# Reading a nanobody interface: substitutions against a DUF1326 protein

The starting design is a nanobody that rests all three of its binding loops, the CDRs, on a DUF1326 domain-containing protein from Pseudomonadota. Every structure here is predicted, and every outcome is inferred from those structures rather than measured.

Target sequence: MAEKHNWQLNGTYFETCNCETACPCVWFNPPSEGDCKLFIAWHIDTGHFNDIPLEDLNVGLACFSPGHMKDGNWQVALYLDERANQAQQEALTTIYGGKVGGHLAVLMSFVGEVLGVKTVPMEYKEEGKKRSLVIPHIAAAEIEAIEGTSGREATITNPPLCVVPSHPAVVARSKKYTYQDFTFNWEISDRNGYFSPFTYQP

Starting nanobody: QWQLVESGGGLVQAGGSLRLSCTASGFSVKDYNSGWYRQTAGNEREWVAFINIGGGTNYADSVKGRFTISRDNAKNTVYLQMNSLKPEDTAVYYCAAIDFDRFSFSWGQGTPVTVSS

A model of the two together, with the target as the first chain:
């Protein structure tokens, strides 16, 4: 019997993949290389799941799509911040597993296989136009915003395949993107990235 | 307008099987992700299963190995085959289509399933 849950997450989202900047997939154009090798990072600024506080925790998701992201059949691995206690890990697994609605339920509807859920050390950094997340021995993702025509950030607002609902996404390019876990081993640079605030709730 | 109509619910004894159907109109099930949820009185809807455009499936732990979601594009219909039913599977079952253009779900009206011991 499912219980009623009161939850919300707010923070900073960033992603990087193997497509050219700005990613053709958000416009329903073919992926640059025929597949998608995506890493997503969430840094929770404020948030809760019922009485369980979730601020300051990081979540990572590695995702392989064999074709266009819209077609689904994704293979995913979820990474939870090791600073999370048991109650926080259960809350994050419930939310990020898509079990309690919101945007993450939409994302999980595309998944064909969950490769694993791991609790790992994570180092998140936000410095001006840069965002990075490092999971020792597994992942390193660093992106930097590209310069717009006036020297300001370039953004995407409300694309057909939404990057982050309700927020413009800053267009970025990877300085470094490596991932090695399960059967995957990829090294990518100078390719698509996005960052933006996020707000998730049921 | 998108519409979803569930059928196939009813009363069944524990250990039995039922097959639920969800027929869509106003859109093609081949173009969107679909799912099944269930709800008992006074509680929020509980996720049961998803099937995505590419044919990948995912299940709640409570139903893995017993339930199978599938789709027939020619009939524009999504199915939930429920085997080895338990009294705790008693609920109203809702079909959902995932409208990722609006980050929302479109729901059917539901079909009740009662599993007696």
């Amino acid at each position: 019997m499912a219980e009623k849950h009161n939850w919300q997450l707010n923070g900073t989202y960033f992603e990087t993949c193997n497509c050219e900047t700005a990613c053709p997939c958000v416009w329903f154009n073919p992926p640059s290389e025929g597949d998608c090798k995506l890493f997503i990072a969430w840094h929770i600024d404020t948030g809760h799941f019922n009485d369980i506080p979730l601020e300051d925790l990081n979540v990572g998701l590695a995702c392989f799509s064999p074709g266009h992201m819209k077609d689904g059949n994704w293979q995913v691995a979820l990474y939870l911040d090791e600073r999370a206690n048991q109650a926080q890990q259960e809350a994050l697994t419930t939310i990020y597993g898509g079990k309690v609605g919101g945007h993450l339920a939409v994302l999980m509807s595309f998944v064909g296989e969950v490769l694993g859920v791991k609790t790992v050390p994570m180092e998140y950094k936000e410095e001006g136009k840069k965002r990075s997340l490092v999971i020792p021995h597994i992942a390193a993702a660093e992106i930097e915003a590209i310069e717009g025509t006036s020297g300001r950030e370039a953004t995407i607002t409300n694309p057909p395949l939404c990057v982050v609902p309700s927020h413009p996404a800053v267009v970025a390019r990877s300085k470094k993107y490596t991932y090695q876990d399960f059967t995957f081993n990829w090294e990518i640079s100078d390719r698509n990235g996005y960052f933006s605030p996020f707000t998730y709730q049921p | 307008q998108w519409q979803l109509v569930e059928s196939g619910g009813g009363l069944v004894q524990a250990g039995g099987s039922l097959r639920l159907s969800c027929t869509a109109s106003g859109f093609s099930v081949k173009d969107y992700n679909s799912g099944w949820y269930r709800q008992t009185a006074g509680n929020e809807r509980e996720w049961v299963a998803f099937i995505n455009i590419g044919g990948g499936t995912n299940y709640a732990d409570s139903v893995k190995g017993r339930f199978t979601i599938s789709r027939d594009n020619a009939k524009n219909t999504v199915y939930l085959q429920m085997n080895s039913l338990k009294p705790e599977d008693t609920a109203v079952y809702y079909c959902a289509a995932i409208d990722f253009d609006r980050f929302s779900f479109s729901w059917g009206q539901g079909t009740p399933v009662t599993v007696s011991s």

Numbering runs sequentially along each chain and follows no antibody scheme. In CDR1, Asn33 hydrogen bonds to target Ser109. In CDR2, Phe50 lies against target Met108 and Ser109, while Asn52, Ile53 and Gly54 meet the target stretch from Lys70 to Asn73. CDR3 lays Ile98, Phe100, Phe103 and Phe105 along the target's helical surface from His103 to Phe110, and framework Glu44 touches target Lys4.

Each mutant is built from, and compared with, the best design so far, called the reference.

## 1. Position 52

Problem: What happens on changing the binder's Asn52 to Tyr?

Solution: The mutant underperforms by a wide margin in silico. Asn52 nestles against target Gly72 and Phe110 and hydrogen bonds to the backbone of target Asn73 and Phe110. With tyrosine, the nanobody cannot be placed reliably, perhaps because a large ring cannot approach that backbone as a short amide does. The starting design remains the reference.

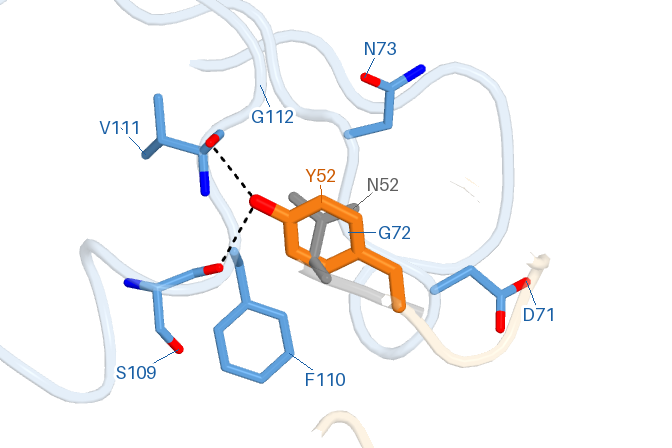
Asn52 to Tyr, with the old side chain gray, the new one orange, and target residues including Gly72, Asn73 and Phe110 blue. Dashes in these pictures mark polar contacts in a single prediction; some don't hold up in repeat predictions, and the text doesn't count them.

## 2. Positions 53, 100 and 103

Problem: How do Ile53 to Arg, Phe100 to Met and Phe103 to Glu fare together?

Solution: The modelled interface improves, and this mutant becomes the reference. Arg53 keeps isoleucine's contacts with target Lys70 and Asp71 and adds a salt bridge to the aspartate, despite the lysine's positive charge nearby. Met100 takes over the contact with target Phe110. Glu103 trades aromatic packing against target His103, Cys162 and Pro165 for a hydrogen bond to that histidine. The new polar pairings plausibly help, but no single substitution can be credited.

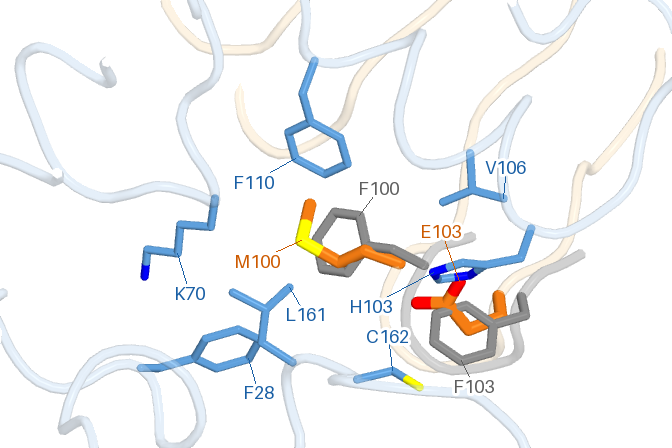
Phe100 to Met and Phe103 to Glu, with target His103, Phe110 and Cys162.

## 3. Position 56

Problem: What follows from changing Gly56 to Asn in CDR2?

Solution: The modelled interface deteriorates sharply, so glycine stays. Gly56 only grazes target Asn73 and Gly112, yet the mutant has no dependable binding geometry. Such faint contacts do not explain the loss; the loop may need glycine's small size or backbone freedom.

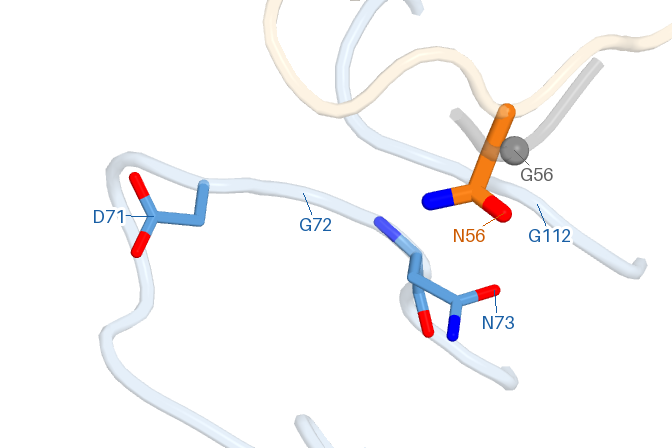
Gly56 to Asn, near target Asn73 and Gly112.

## 4. Positions 52, 53 and 101

Problem: What is the combined effect of Asn52 to Trp, Arg53 to Asp and Asp101 to Leu?

Solution: This mutant badly underperforms in silico, with no convincing placement, and is dropped. It removes the amide that bonds to the target backbone and puts a negative charge where arginine pairs with target Asp71. Binder Asp101 has no consistent contact to lose. The CDR2 substitutions are the likelier causes, though their effects cannot be separated.

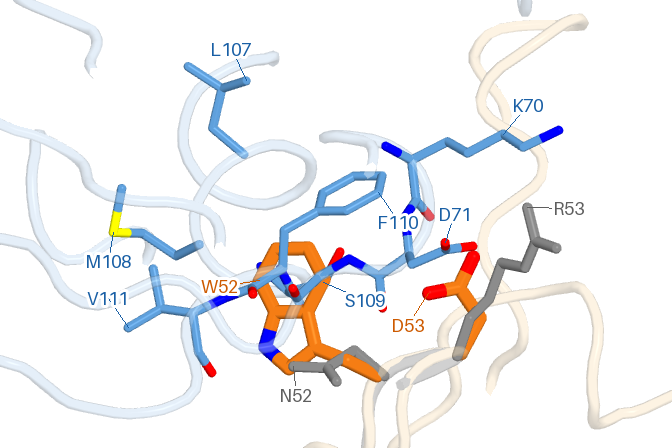
Asn52 to Trp and Arg53 to Asp, overlaid on the reference pose beside target Lys70, Asp71 and Phe110.

## 5. Position 52

Problem: How does the design respond to Asn52 to Arg alone?

Solution: It underperforms heavily in silico, and asparagine is kept. In the reference, Asn52 bonds to the backbone of target Asn73, Phe110 and Val111; with arginine, the docking is uncertain. Arginine can also donate hydrogen bonds, so its length or charge is probably the obstacle.

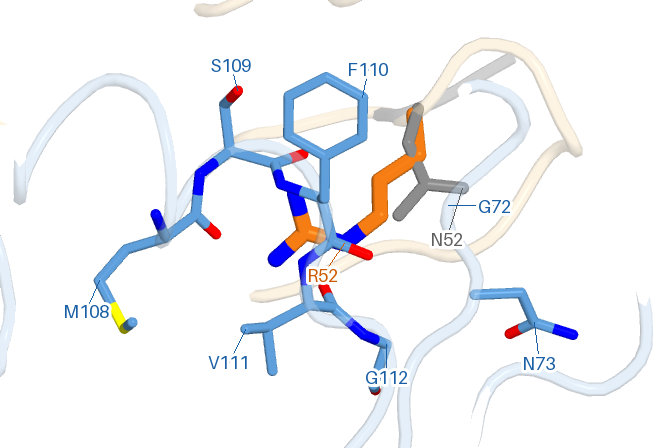
Asn52 to Arg, superimposed on the reference pose with target Asn73, Phe110 and Val111.

## 6. Position 105

Problem: What does Phe105 to Leu do in CDR3?

Solution: The modelled interface deteriorates, leaving the reference unchanged. The phenylalanine ring covers target Ala105 and Val106, whereas leucine only brushes the alanine. Both side chains are hydrophobic, which suggests that this small nonpolar patch also calls for the ring's reach and breadth.

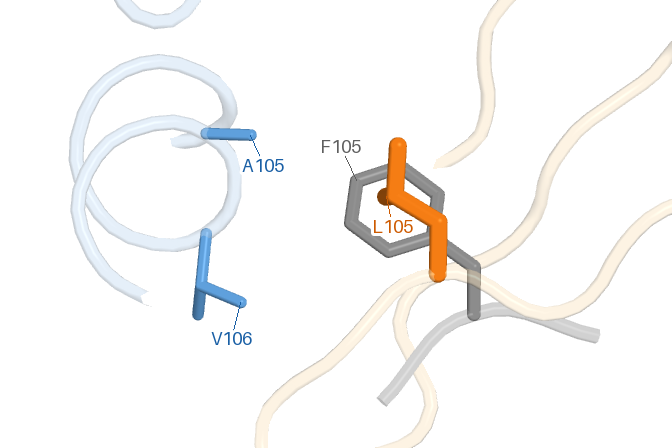
Phe105 to Leu, opposite target Ala105 and Val106.

## 7. Positions 53, 54 and 57

Problem: Where do Arg53 to Ile, Gly54 to Glu and Thr57 to Ser leave the design?

Solution: It greatly underperforms in silico, without a trustworthy pose, and none of these is retained. In the reference, target Asp71 forms a salt bridge with Arg53 and a backbone-to-backbone hydrogen bond with Gly54, while Thr57 hardly reaches target Gly112. Since the starting design docks with Ile53, suspicion falls on Glu54, which brings bulk and negative charge near the aspartate, but it is not tested alone.

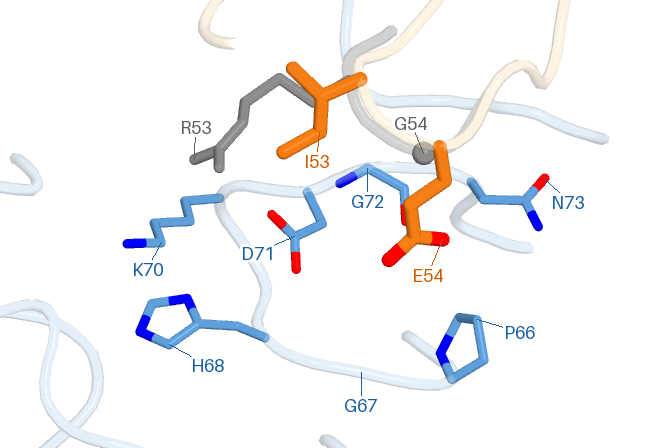
Arg53 to Ile and Gly54 to Glu, laid onto the reference pose by target Lys70, Asp71 and Gly72.

## 8. Position 50

Problem: What comes of Phe50 to Pro?

Solution: The modelled interface deteriorates severely, and Phe50 stays. Its ring lies against target Met108 and Ser109, while the proline mutant finds no clear seat. Proline offers less surface and lacks a backbone NH, so it may both remove packing and disturb the strand leading into the loop.

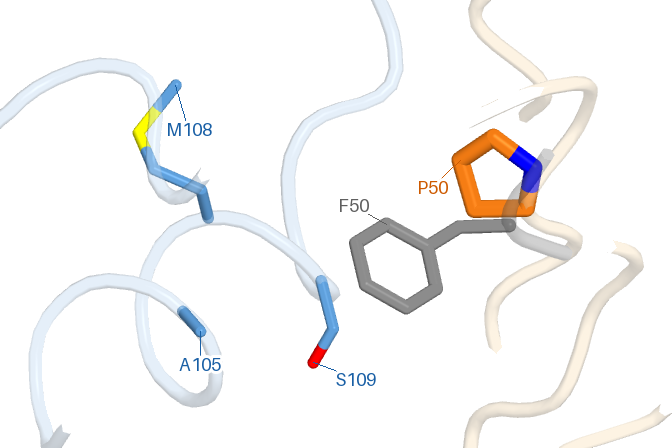
Phe50 to Pro, with target Ala105, Met108 and Ser109.

## 9. Position 53

Problem: How does Arg53 to Glu compare with the reference?

Solution: In silico it underperforms by a long way and is set aside. Arginine pairs with target Asp71, whereas glutamate yields no reliable complex. Target Lys70 might seem to invite an acid, but repulsion from Asp71 appears to dominate. Losing the salt bridge is probably not the whole explanation, because neutral isoleucine is tolerated in the starting design.

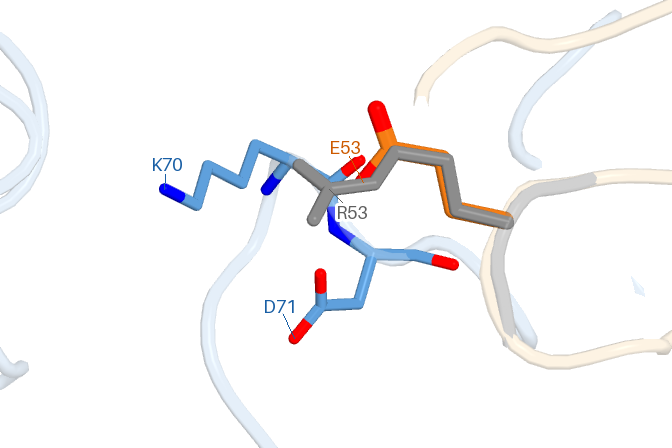
Arg53 to Glu, placed on the reference pose next to target Lys70 and Asp71.

## 10. Position 98

Problem: What is the effect of Ile98 to Val in CDR3?

Solution: The mutant outperforms the reference in silico and replaces it. Isoleucine contacts target Val106 and Ser109; valine, a carbon smaller, keeps only the Val106 contact. The contacts do not explain the gain, although a smaller branched side chain might let its neighbours settle more comfortably.

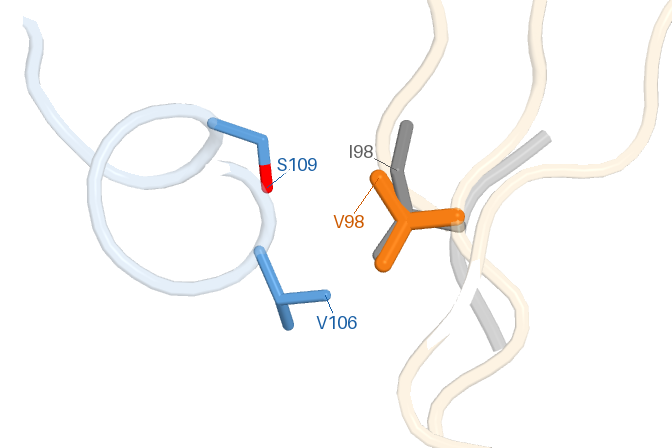
Ile98 to Val, facing target Val106 and Ser109.

## 11. Position 33

Problem: What happens in CDR1 with Asn33 to Arg?

Solution: The modelled interface deteriorates drastically, so Asn33 remains. It hydrogen bonds to both the side chain and backbone of target Ser109 and leans on target Phe110. Arginine leaves the binding mode unresolved, probably because it is too long to reproduce this close fit.

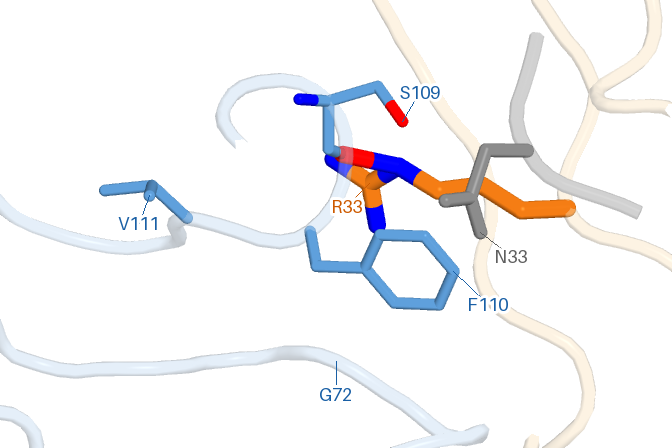
Asn33 to Arg, beside target Ser109 and Phe110.

## 12. Position 58

Problem: How does Asn58 to Tyr fare in CDR2?

Solution: The mutant underperforms markedly in silico and is not kept. Asparagine skims target Val111, Gly112 and Val114. Tyrosine makes firmer contact with Val111, but across the interface binder Glu103 loses its hydrogen bond to target His103. The ring may shift the whole nanobody, gaining a local contact at a distant cost.

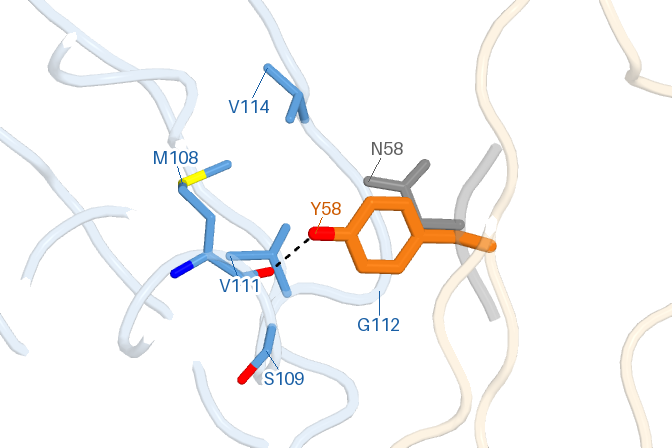
Asn58 to Tyr, alongside target Val111, Gly112 and Val114.

## 13. Positions 54, 58 and 104

Problem: What results from combining Gly54 to Arg, Asn58 to Tyr and Ser104 to Trp?

Solution: The modelled interface deteriorates steeply, no credible pose emerges, and the reference stands. Gly54 bonds to the backbone of target Asp71, while Asn58 lightly touches the target loop around Gly112 and Ser104 just reaches target Val106. All three positions grow, so crowding is plausible. Tyr58 is already costly alone, leaving the share of the others unknown.

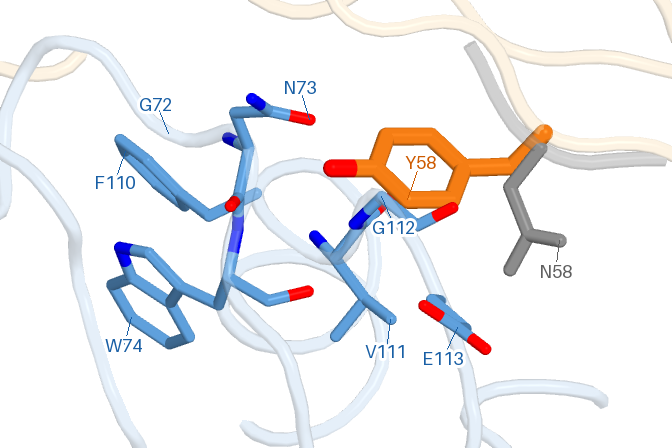
Asn58 to Tyr, overlaid on the reference pose near target Val111, Gly112 and Glu113.

## 14. Position 50

Problem: What does adding a hydroxyl through Phe50 to Tyr do?

Solution: The mutant underperforms in silico, and phenylalanine is retained. Tyrosine preserves the packing against target Met108 and Ser109, and binder Glu44 even gains a contact with target Glu3. These contacts leave the result unexplained; one possibility is a cost for partly burying the hydroxyl.

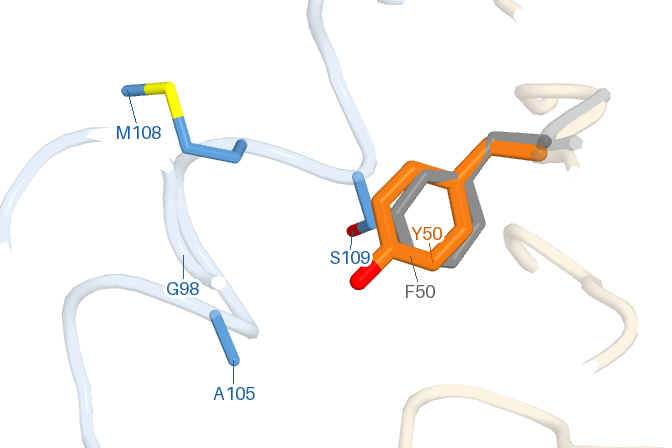
Phe50 to Tyr, with target Met108 and Ser109.

## 15. Position 52

Problem: How does Asn52 to Tyr behave now that the reference carries Arg53, Val98, Met100 and Glu103?

Solution: Again the modelled interface deteriorates greatly, and Asn52 stays. Its bonds to the backbone of target Asn73 and Phe110 give way to an uncertain placement. The same result in both backgrounds points to a local requirement for a compact polar side chain.

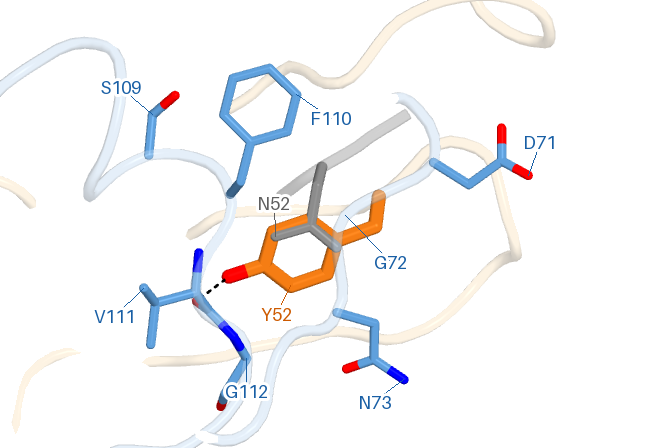
Asn52 to Tyr, among target Gly72, Asn73 and Phe110.

## 16. Position 105

Problem: What is the outcome of Phe105 to Thr?

Solution: This mutant underperforms severely in silico and is discarded. Without the ring over target Ala105 and Val106, no well-defined complex is predicted. Threonine is shorter and more polar than leucine and costs more, consistent with a need for broad hydrophobic cover here.

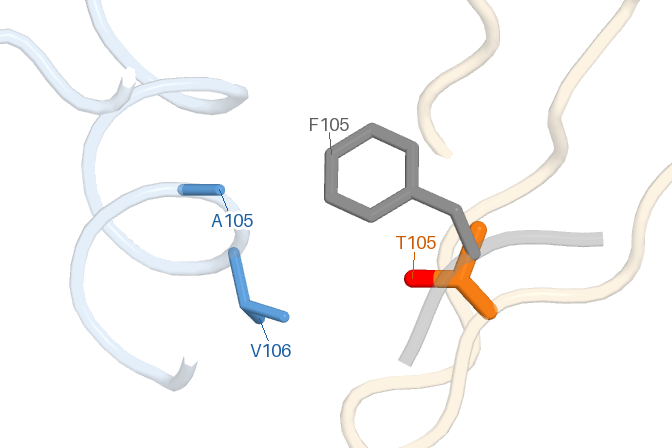
Phe105 to Thr, across from target Ala105 and Val106.

## 17. Position 103

Problem: What follows from changing the binder's Glu103 to Asp?

Solution: The modelled interface improves, making this the reference. Glutamate hydrogen bonds to target His103 and touches target Cys162. Aspartate keeps the bond and instead packs against the histidine itself and target Pro165. With the charge unchanged, the shorter side chain seems to fit this site more snugly.

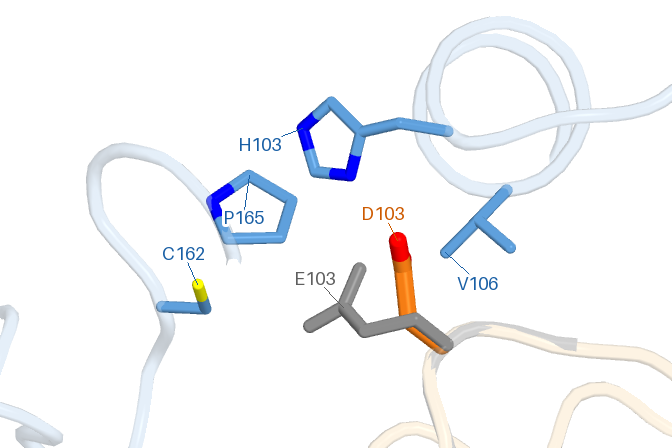
Glu103 to Asp, with target His103, Cys162 and Pro165.

## 18. Positions 50, 53 and 103

Problem: How do Phe50 to His, Arg53 to Gly and Asp103 to Asn perform together?

Solution: The mutant underperforms substantially in silico and is not adopted. His50 keeps contact with target Ser109 and bonds to the backbone of target Val111, but gives up target Met108. Gly53 loses the salt bridge and scarcely meets target Asp71, while Asn103 still bonds to target His103. In the framework, Glu44 loses a hydrogen bond to target His5, and Trp107 parts from target Met1. The losses apparently outweigh the new bond, though no substitution can be singled out.

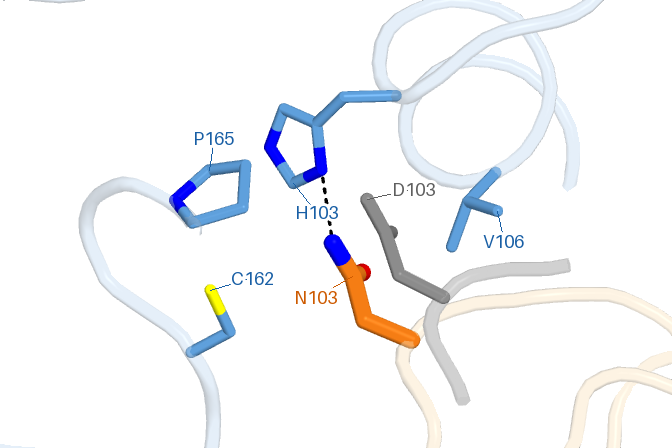
Asp103 to Asn, near target His103, Cys162 and Pro165.

## What this target wants

The best design is mutant 17, which far outperforms the start in silico. It carries Ile53 to Arg, Ile98 to Val, Phe100 to Met and Phe103 to Asp.

Final nanobody: QWQLVESGGGLVQAGGSLRLSCTASGFSVKDYNSGWYRQTAGNEREWVAFINRGGGTNYADSVKGRFTISRDNAKNTVYLQMNSLKPEDTAVYYCAAVDMDRDSFSWGQGTPVTVSS

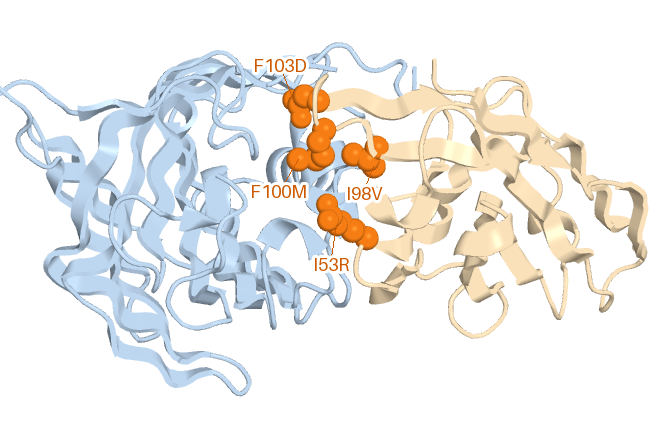
The whole final complex, with the target pale blue, the binder pale orange, and side chains that differ from the start as orange spheres.

The predictions favor short amides at binder positions 33 and 52, where asparagines bond to target Ser109 and the nearby backbone. Around them, they favor nonpolar cover of the target helix: Phe50 against Met108, Phe105 over Ala105 and Val106, and a compact Val98 beside Val106. Met100 is compatible with target Phe110, though its own contribution is never isolated.

For the charged positions, the predictions favor Arg53 facing target Asp71 and a short acid, Asp103, facing target His103. Binder Gly56 is best left alone, as probably is Gly54, which is changed only in combinations.

The computed results argue against long or bulky side chains at binder positions 33, 52 and 58, an acid at 53, smaller replacements for Phe105, and proline or even tyrosine at 50. On this surface, they favor a side chain of the right length and chemistry over one that simply adds contact.